# Fitting a nanobody to the helix and strand surface of an ABM domain

A surface that mixes greasy side chains, acidic groups and exposed backbone poses a chemical problem: a binder must cover the nonpolar parts without leaving polar groups cut off from water and unpaired. The site considered here, on an ABM domain-containing protein from Gammaproteobacteria, presented such a mixture across helices and a neighbouring strand.

Target sequence: MSNQVFNTVKVQAAPGCSDELGKQLQKIVDTLRELPGCDSYMVDRCPEDDTRWTVSAHWQSEAAMQAHFNCPEVQGFIGLIDSRLANAVDFNSFPIV

Starting nanobody (VHH) sequence: QLQLVESGGGLVQAGGSLRLSCTASGFILAMGWFRQGPGKEREFVASIWWSNGTTYYADSVKGRFTISRDNAKNTLYLQMNSLKSEDTAVYYCATFRRFTLGEYTESDVSYWGKGTRVTVSS

Predicted structure:
């Protein structure tokens, strides 16, 4: 039985940008980890393809996870495309919001 | 669930203007408008990145339509000027679950609005 509330953000690095992308992802996650109700926020590089990254977080409640999606700090992920560090950013969650 | 509520459609003469609105009730990465004319497939119109306001337009509407948003009200707008009969369509507000450059497709859409009808008379 799982009582899991979580989100993932999958990020595809632009050519030649994966190491820098990882640094920026860690900076974003460091700020998001401090938000109320956050149990964990982690950055993982895909072992099969080092240009792909997965950011994952677990939350105490759906309300906490949903509130964090509305915080300006989440906009850091969107900025990765604008700054040309990433080609794609995909958001998923459970429960789906 | 995210909910989208469109308004602002109506009947207008060619050369006229309309402004569509769409209010969202949740997390927004990017939003946009699609439209479906009589007997046609639904087509991309315009998109906007929510955080920084970066826009992209289909060629058929460039220079005539302006997409914008109000972050505080969680509201998307489409200002439609110099309307033509071929702009007659049901206009759909959409959210996207991914962030890409260029045109979005229907497969990119997370949530659709119910649509608002725009009729341009000649």
């Amino acid at each position: 039985m799982s009582n899991q509330v979580f989100n993932t953000v999958k990020v595809q690095a632009a050519p030649g940008c994966s190491d820098e992308l990882g640094k920026q992802l860690q900076k974003i996650v460091d700020t998001l980890r401090e938000l109320p109700g956050c149990d964990s926020y982690m950055v993982d590089r895909c072992p099969e393809d080092d240009t792909r990254w997965t950011v994952s977080a677990h939350w105490q409640s759906e309300a906490a996870m949903q509130a964090h999606f509305n915080c300006p700090e989440v906009q850091g992920f969107i900025g990765l495309i604008d700054s040309r560090l990433a080609n794609a950013v995909d958001f998923n969650s459970f429960p789906i919001v | 669930q995210l909910q989208l509520v469109e308004s602002g459609g109506g009947l207008v003469q060619a050369g006229g203007s309309l402004r569509l609105s769409c209010t969202a009730s949740g997390f927004i990465l990017a939003m946009g408008w699609f439209r479906q004319g009589p007997g046609k497939e639904r087509e991309f119109v315009a998109s906007i990145w929510w955080s920084n306001g970066t826009t992209y337009y289909a060629d058929s509407v460039k220079g005539r339509f302006t997409i914008s948003r109000d972050n505080a009200k969680n509201t998307l707008y489409l200002q439609m000027n110099s309307l033509k009969s071929e702009d007659t369509a049901v206009y759909y507000c959409a959210t996207f679950r991914r962030f890409t450059l260029g045109e979005y497709t229907e497969s990119d859409v997370s949530y659709w609005g119910k649509g608002t009808r725009v009729t341009v008379s000649s």

All structures and binding effects were computed, and none was tested experimentally. Numbering runs sequentially along each chain rather than by an antibody scheme, and residues belong to the binder unless marked as the target's. A script built each candidate from the running best, initially the starting nanobody, which the modelling could not place reliably on the target.

## The binder's three loops

The first candidate carried R98Y, exchanging a positive charge for an aromatic ring in the third binding loop, CDR3. R98 had no assignable partners. The candidate scored below the start and also lacked a dependable placement, leaving no structural explanation.

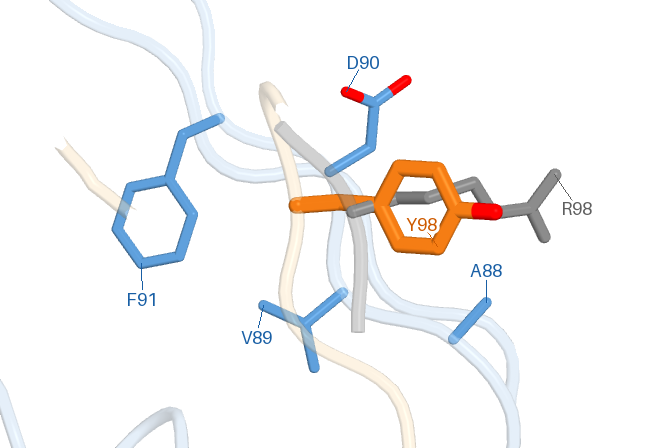
R98Y is shown near target A88, V89, D90 and F91, with the old side chain gray, the new one orange and target residues blue. Here and below, any dashes link polar atoms that lie close in one sampled model; some don't hold up in repeat predictions, and the text doesn't count them.

F27Y/R97S/F99E added a hydroxyl in CDR1, while CDR3 lost a positive charge and traded a ring for an acid. None of the old residues had established contacts. Computed binding went down. The binding geometry remained uncertain, and no single replacement could be blamed.

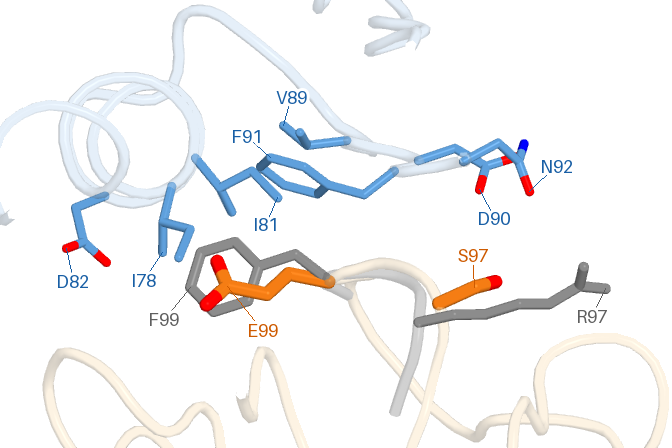
F99E and R97S are shown with target I78, D82, D90 and F91.

G26N/N52A/R98Y altered all three loops, again at positions without known partners. The predicted effect was negative. R98Y had already been unfavorable alone and may have contributed, but there was no reliable complex to inspect.

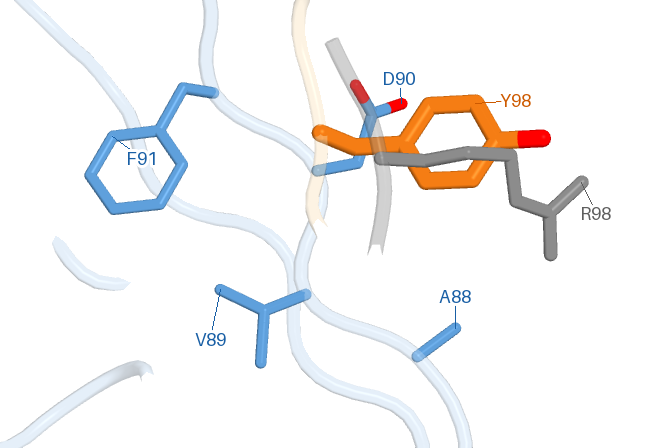
R98Y is shown beside target residues A88 to F91.

## The helix face and the adjoining strand

W49R put a flexible, positively charged arginine in place of a bulky CDR2 tryptophan with no defined contacts. The modelled interface improved greatly, and this candidate became the running best. In a now credible complex, R49 lay against target I78 and formed a salt bridge with target D82, one helical turn away. Arginine probably suited this spot because its long side chain could cover the nonpolar residue while its tip paired with the acid.

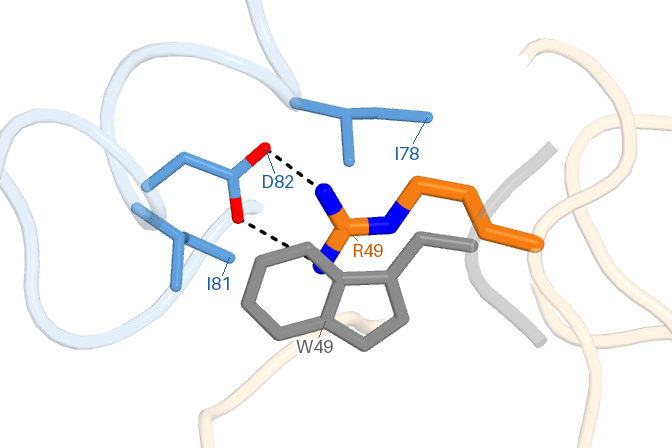
W49R is shown with target I78, I81 and D82.

F99I replaced a CDR3 phenylalanine that rested on target I78 and F91 and made a backbone-to-backbone hydrogen bond with target V89. Computed binding went down sharply. I99 kept the hydrogen bond and target I78 but lost target F91, while F27 lost its contact with target N70. The broad ring apparently filled the space between helix and strand better than a smaller, branched side chain.

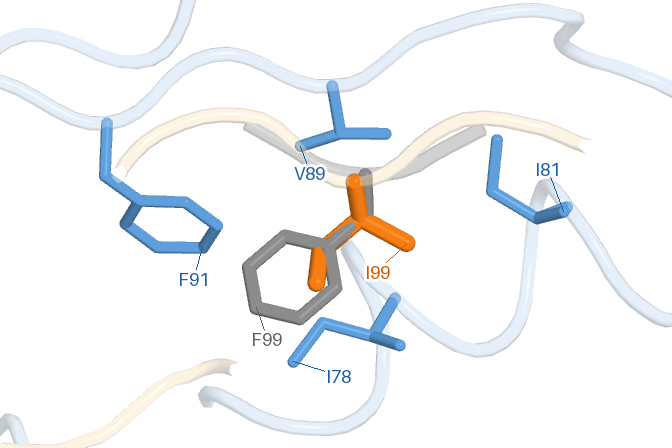
F99I is shown among target I78, I81, V89 and F91.

L29W/F99I/T100D changed both residues that leaned on target I78 and F91, along with T100, which touched target A88. It scored far below the running best, and the nanobody no longer had a trustworthy placement. Crowding by tryptophan or a charge beside alanine could have added to the cost of F99I.

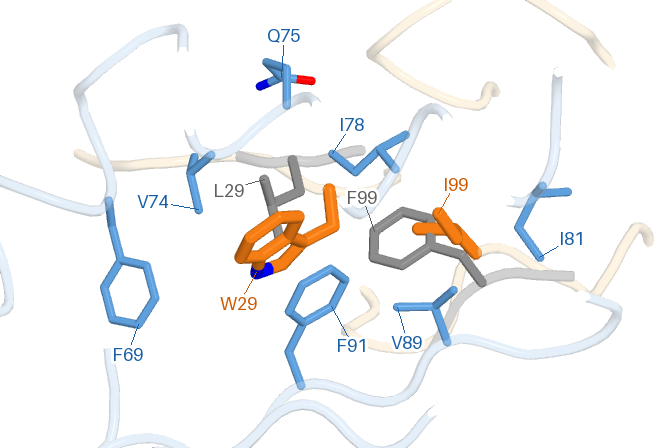
F99I and L29W are shown with target F69, V74, I78 and F91.

R49W/R98L/F99I restored tryptophan where R49 met target I78 and D82, replaced the arginine lying against target D90, and removed the ring spanning target I78 and F91. The combination was predicted to diminish binding severely. No reliable complex emerged, plausibly because it both reversed W49R and included F99I.

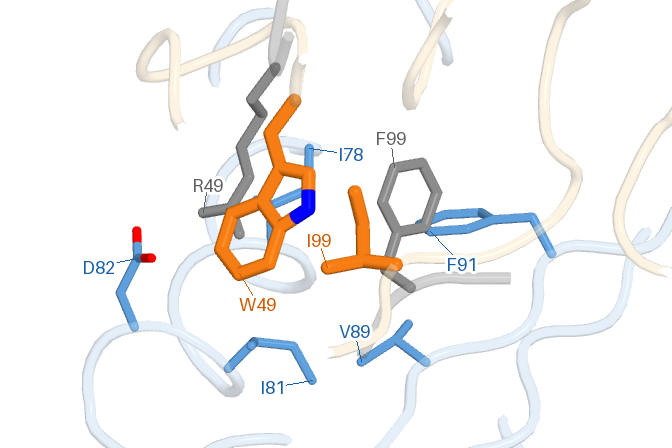
F99I and R49W are shown with target I78, D82, V89 and F91.

## Around the target's aspartates

N52D/R97K/S110G involved three different settings. N52 grazed target D82, R97 formed a salt bridge with target D90 and a backbone hydrogen bond with target F91, and S110 had no lasting partner. Computed binding went up, and all three replacements were carried forward. K97 preserved both interactions, G110 made no consistent contact, and D52 sat near the like charge of target D82, normally a liability. The contacts did not explain the gain, and no replacement could be credited individually.

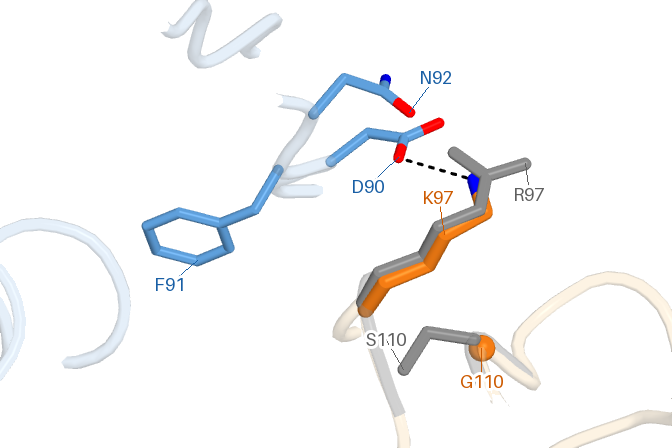
R97K and S110G are shown with target D90, F91 and N92.

L29G/R98L/F99I shrank the two side chains covering target I78 and F91 and removed the charge of R98 beside target D90. The modelled interface deteriorated greatly. G29 only brushed target I78, although L98 still met target D90 and I99 kept its backbone bond while touching target I78, I81 and F91. Elsewhere, F27 lost target N70, and S51 lost its hydrogen bond to target Q75. Reduced nonpolar bulk may have unsettled the neighbouring loops.

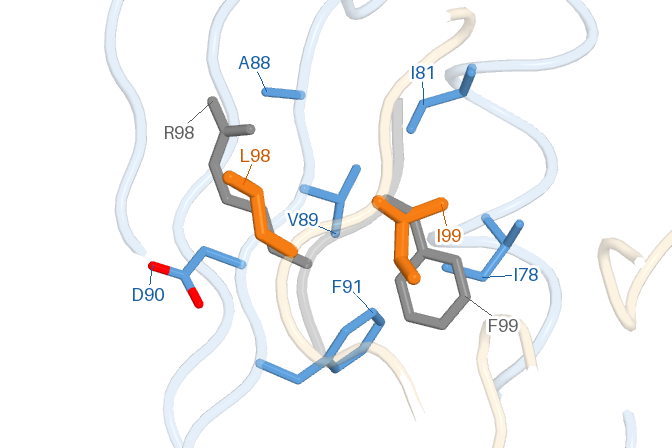
F99I and R98L are shown with target I78, I81, D90 and F91.

R49K kept the positive charge of the residue that contacted target I78 and paired with target D82. This candidate scored below the running best. Lysine retained the salt bridge but lost the contact with target I78, suggesting that charge supplied only part of arginine's value.

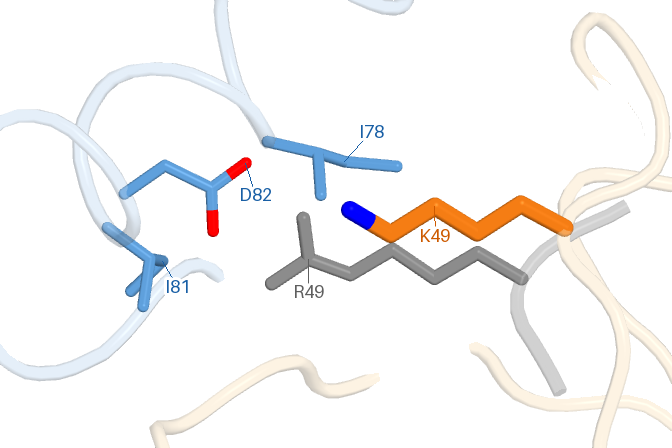
R49K is shown beside target I78, I81 and D82.

R49N/R98L/F99I neutralized the arginines facing target D82 and D90 and replaced the ring on target I78 and F91. The predicted effect was strongly negative, and the binder's position became uncertain. Short, neutral asparagine could not have formed the salt bridge, though its share of the loss was not isolated.

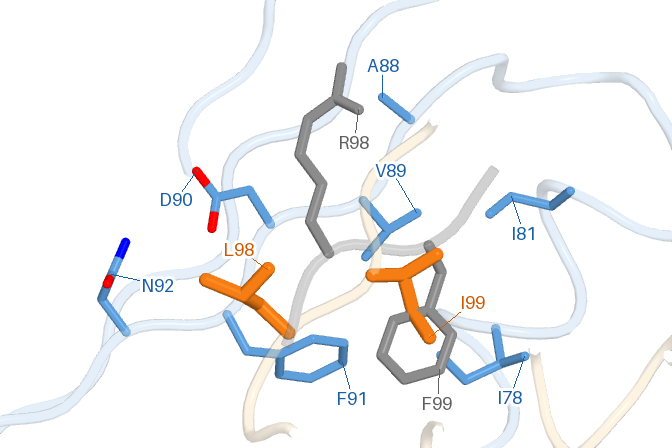
F99I and R98L are shown with target I78, I81 and strand residues A88 to N92.

## Along CDR3

Y104P introduced proline at a CDR3 position where tyrosine had no persistent contact with the target. The replacement was predicted to boost binding and joined the running best. P104 made no persistent contact either, so direct interactions offered no explanation. Proline restricts the backbone and may have favored a loop shape suited to the site.

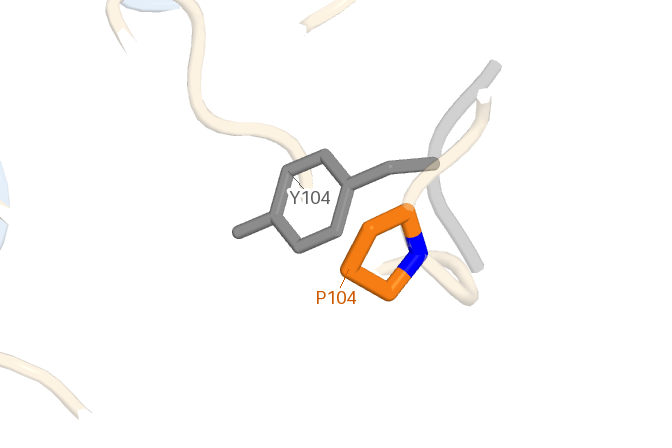
Y104P is shown with no target residue close enough to be drawn.

K97S/F99M/L101Y altered the lysine paired with target D90, the ring on target I78 and F91, and the leucine against target I81 and R84. Computed binding went down steeply. The backbone bonds at 97 and 99 survived, but S97 had no salt bridge, M99 lost the ring's packing, and Y101 kept only target I81. Y111 also lost its hydrogen bond to the backbone of target V97. Backbone pairing seemed unable to compensate for the missing side-chain interactions.

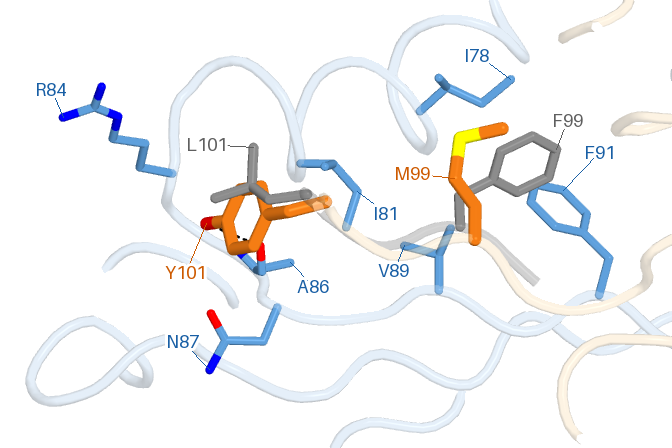
F99M and L101Y are shown with target I78, I81, R84 and F91.

F99I was then tried alone on the updated running best, where F99 still spanned target I78 and F91. The modelled interface deteriorated, though less than with the earlier single replacement. I99 again held target I78 and the backbone bond to target V89 while losing target F91. The preference for phenylalanine thus held in both backgrounds, probably reflecting its fuller fit.

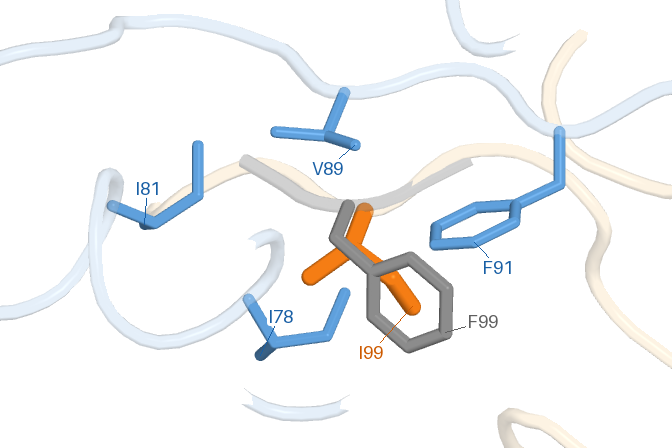
F99I is shown with target I78, I81, V89 and F91.

## CDR2 against the helix

R49Y placed an aromatic ring with a hydroxyl where arginine engaged target I78 and D82. It was predicted to diminish binding. Tyrosine still lay against target I78 but could not form the salt bridge. This mirrored lysine, which had kept the charge pair and given up the packing.

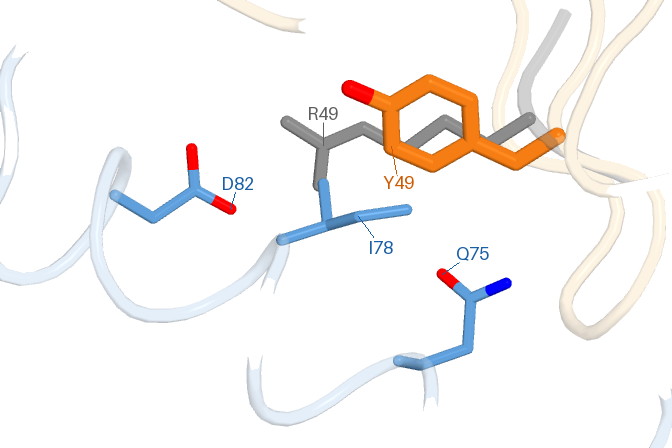
R49Y is shown with target Q75, I78 and D82.

R49F offered a wholly nonpolar ring to the same two partners of arginine. This candidate scored below the running best, with F49 contacting only target I78. Together, the single replacements at 49 suggested that arginine was favored for supplying packing and charge at once.

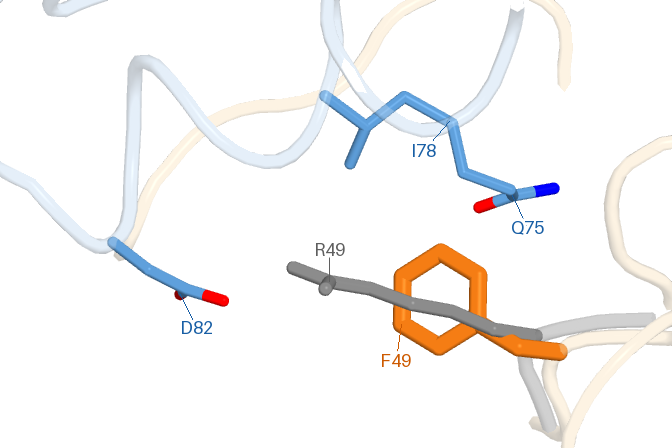
R49F is shown with target Q75, I78 and D82.

## The centre and its rim

F27M/S51D/F99K changed F27, which by then rested on target F69, S51, which hydrogen-bonded to target Q75, and F99, which covered target I78 and F91. The predicted effect was strongly negative, leaving no dependable binding geometry. A charged lysine in the nonpolar centre was a plausible cause, but the other replacements could also have mattered.

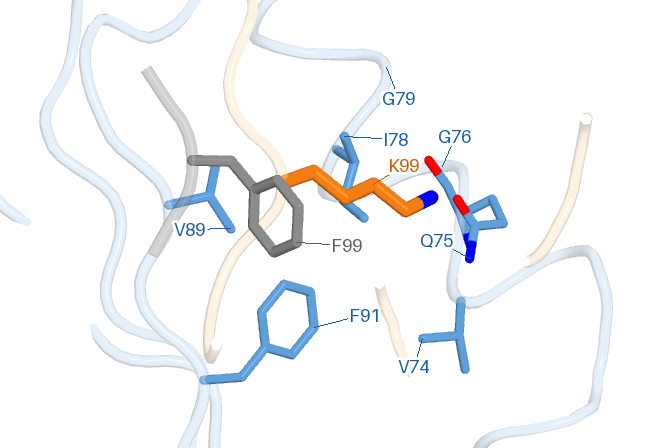
F99K is shown near target Q75, I78, V89 and F91, with the variant laid onto the earlier design's pose.

R49K/R98Y/T100I replaced the arginine on target I78 and D82, the arginine now salt-bridged to target D90, and the threonine against target A88. It scored far below the running best and could not be placed reliably. R49K and R98Y had each been unfavorable alone, the latter in the starting nanobody, so their costs may have combined.

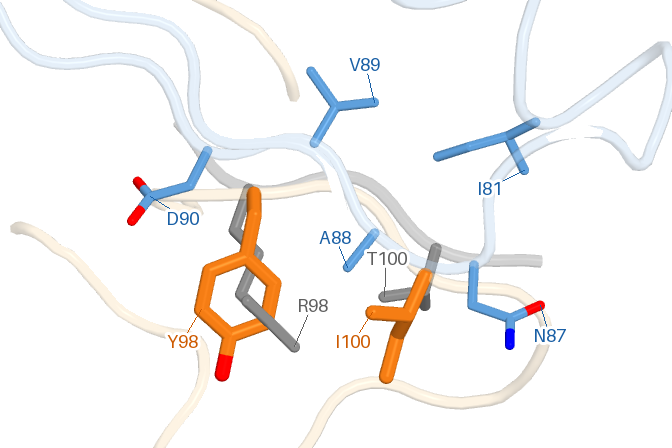
R98Y and T100I are shown with target I81, N87, A88, V89 and D90.

## The whole interface

The overall best design carried W49R/N52D/R97K/Y104P/S110G. It scored far above the start, and its interface was predicted with confidence.

Final sequence: QLQLVESGGGLVQAGGSLRLSCTASGFILAMGWFRQGPGKEREFVASIRWSDGTTYYADSVKGRFTISRDNAKNTLYLQMNSLKSEDTAVYYCATFKRFTLGEPTESDVGYWGKGTRVTVSS

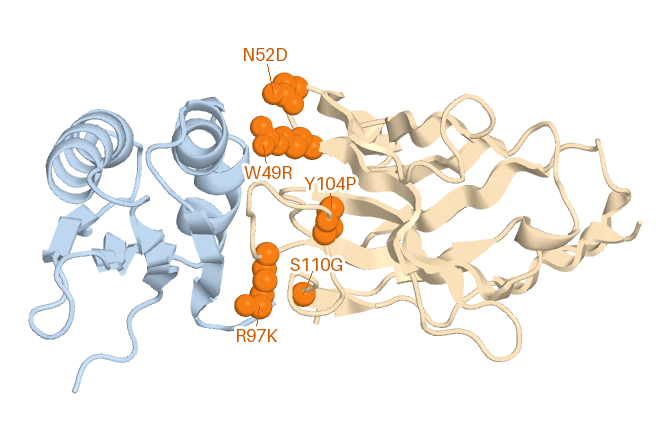
The final complex is shown with the target pale blue, the binder pale orange and side chains that differ from the start as orange spheres.

The predictions favored a nonpolar centre flanked by positive charges. At the centre, aromatic F99 spanned target I78 and F91, with aliphatic L29 alongside. On the helix, position 49 did best as arginine, which engaged both target I78 and D82. On the strand, basic K97 and R98 paired with target D90, while the backbones of 97 and 99 hydrogen-bonded to target F91 and V89.

Around the rim, the favored design kept F27 on target F69, small polar S51 at target Q75, T100 on target A88, L101 against target I81 and R84, and Y111 at target V97, although none of these was varied alone. Proline was preferred at 104 despite making no steady contact, whereas D52, K97 and G110 were supported only as a group.

The predictions argued against replacing the ring at 99, against side chains at 49 that offered only charge or only packing, and, less directly, against removing the positive charges beside target D90.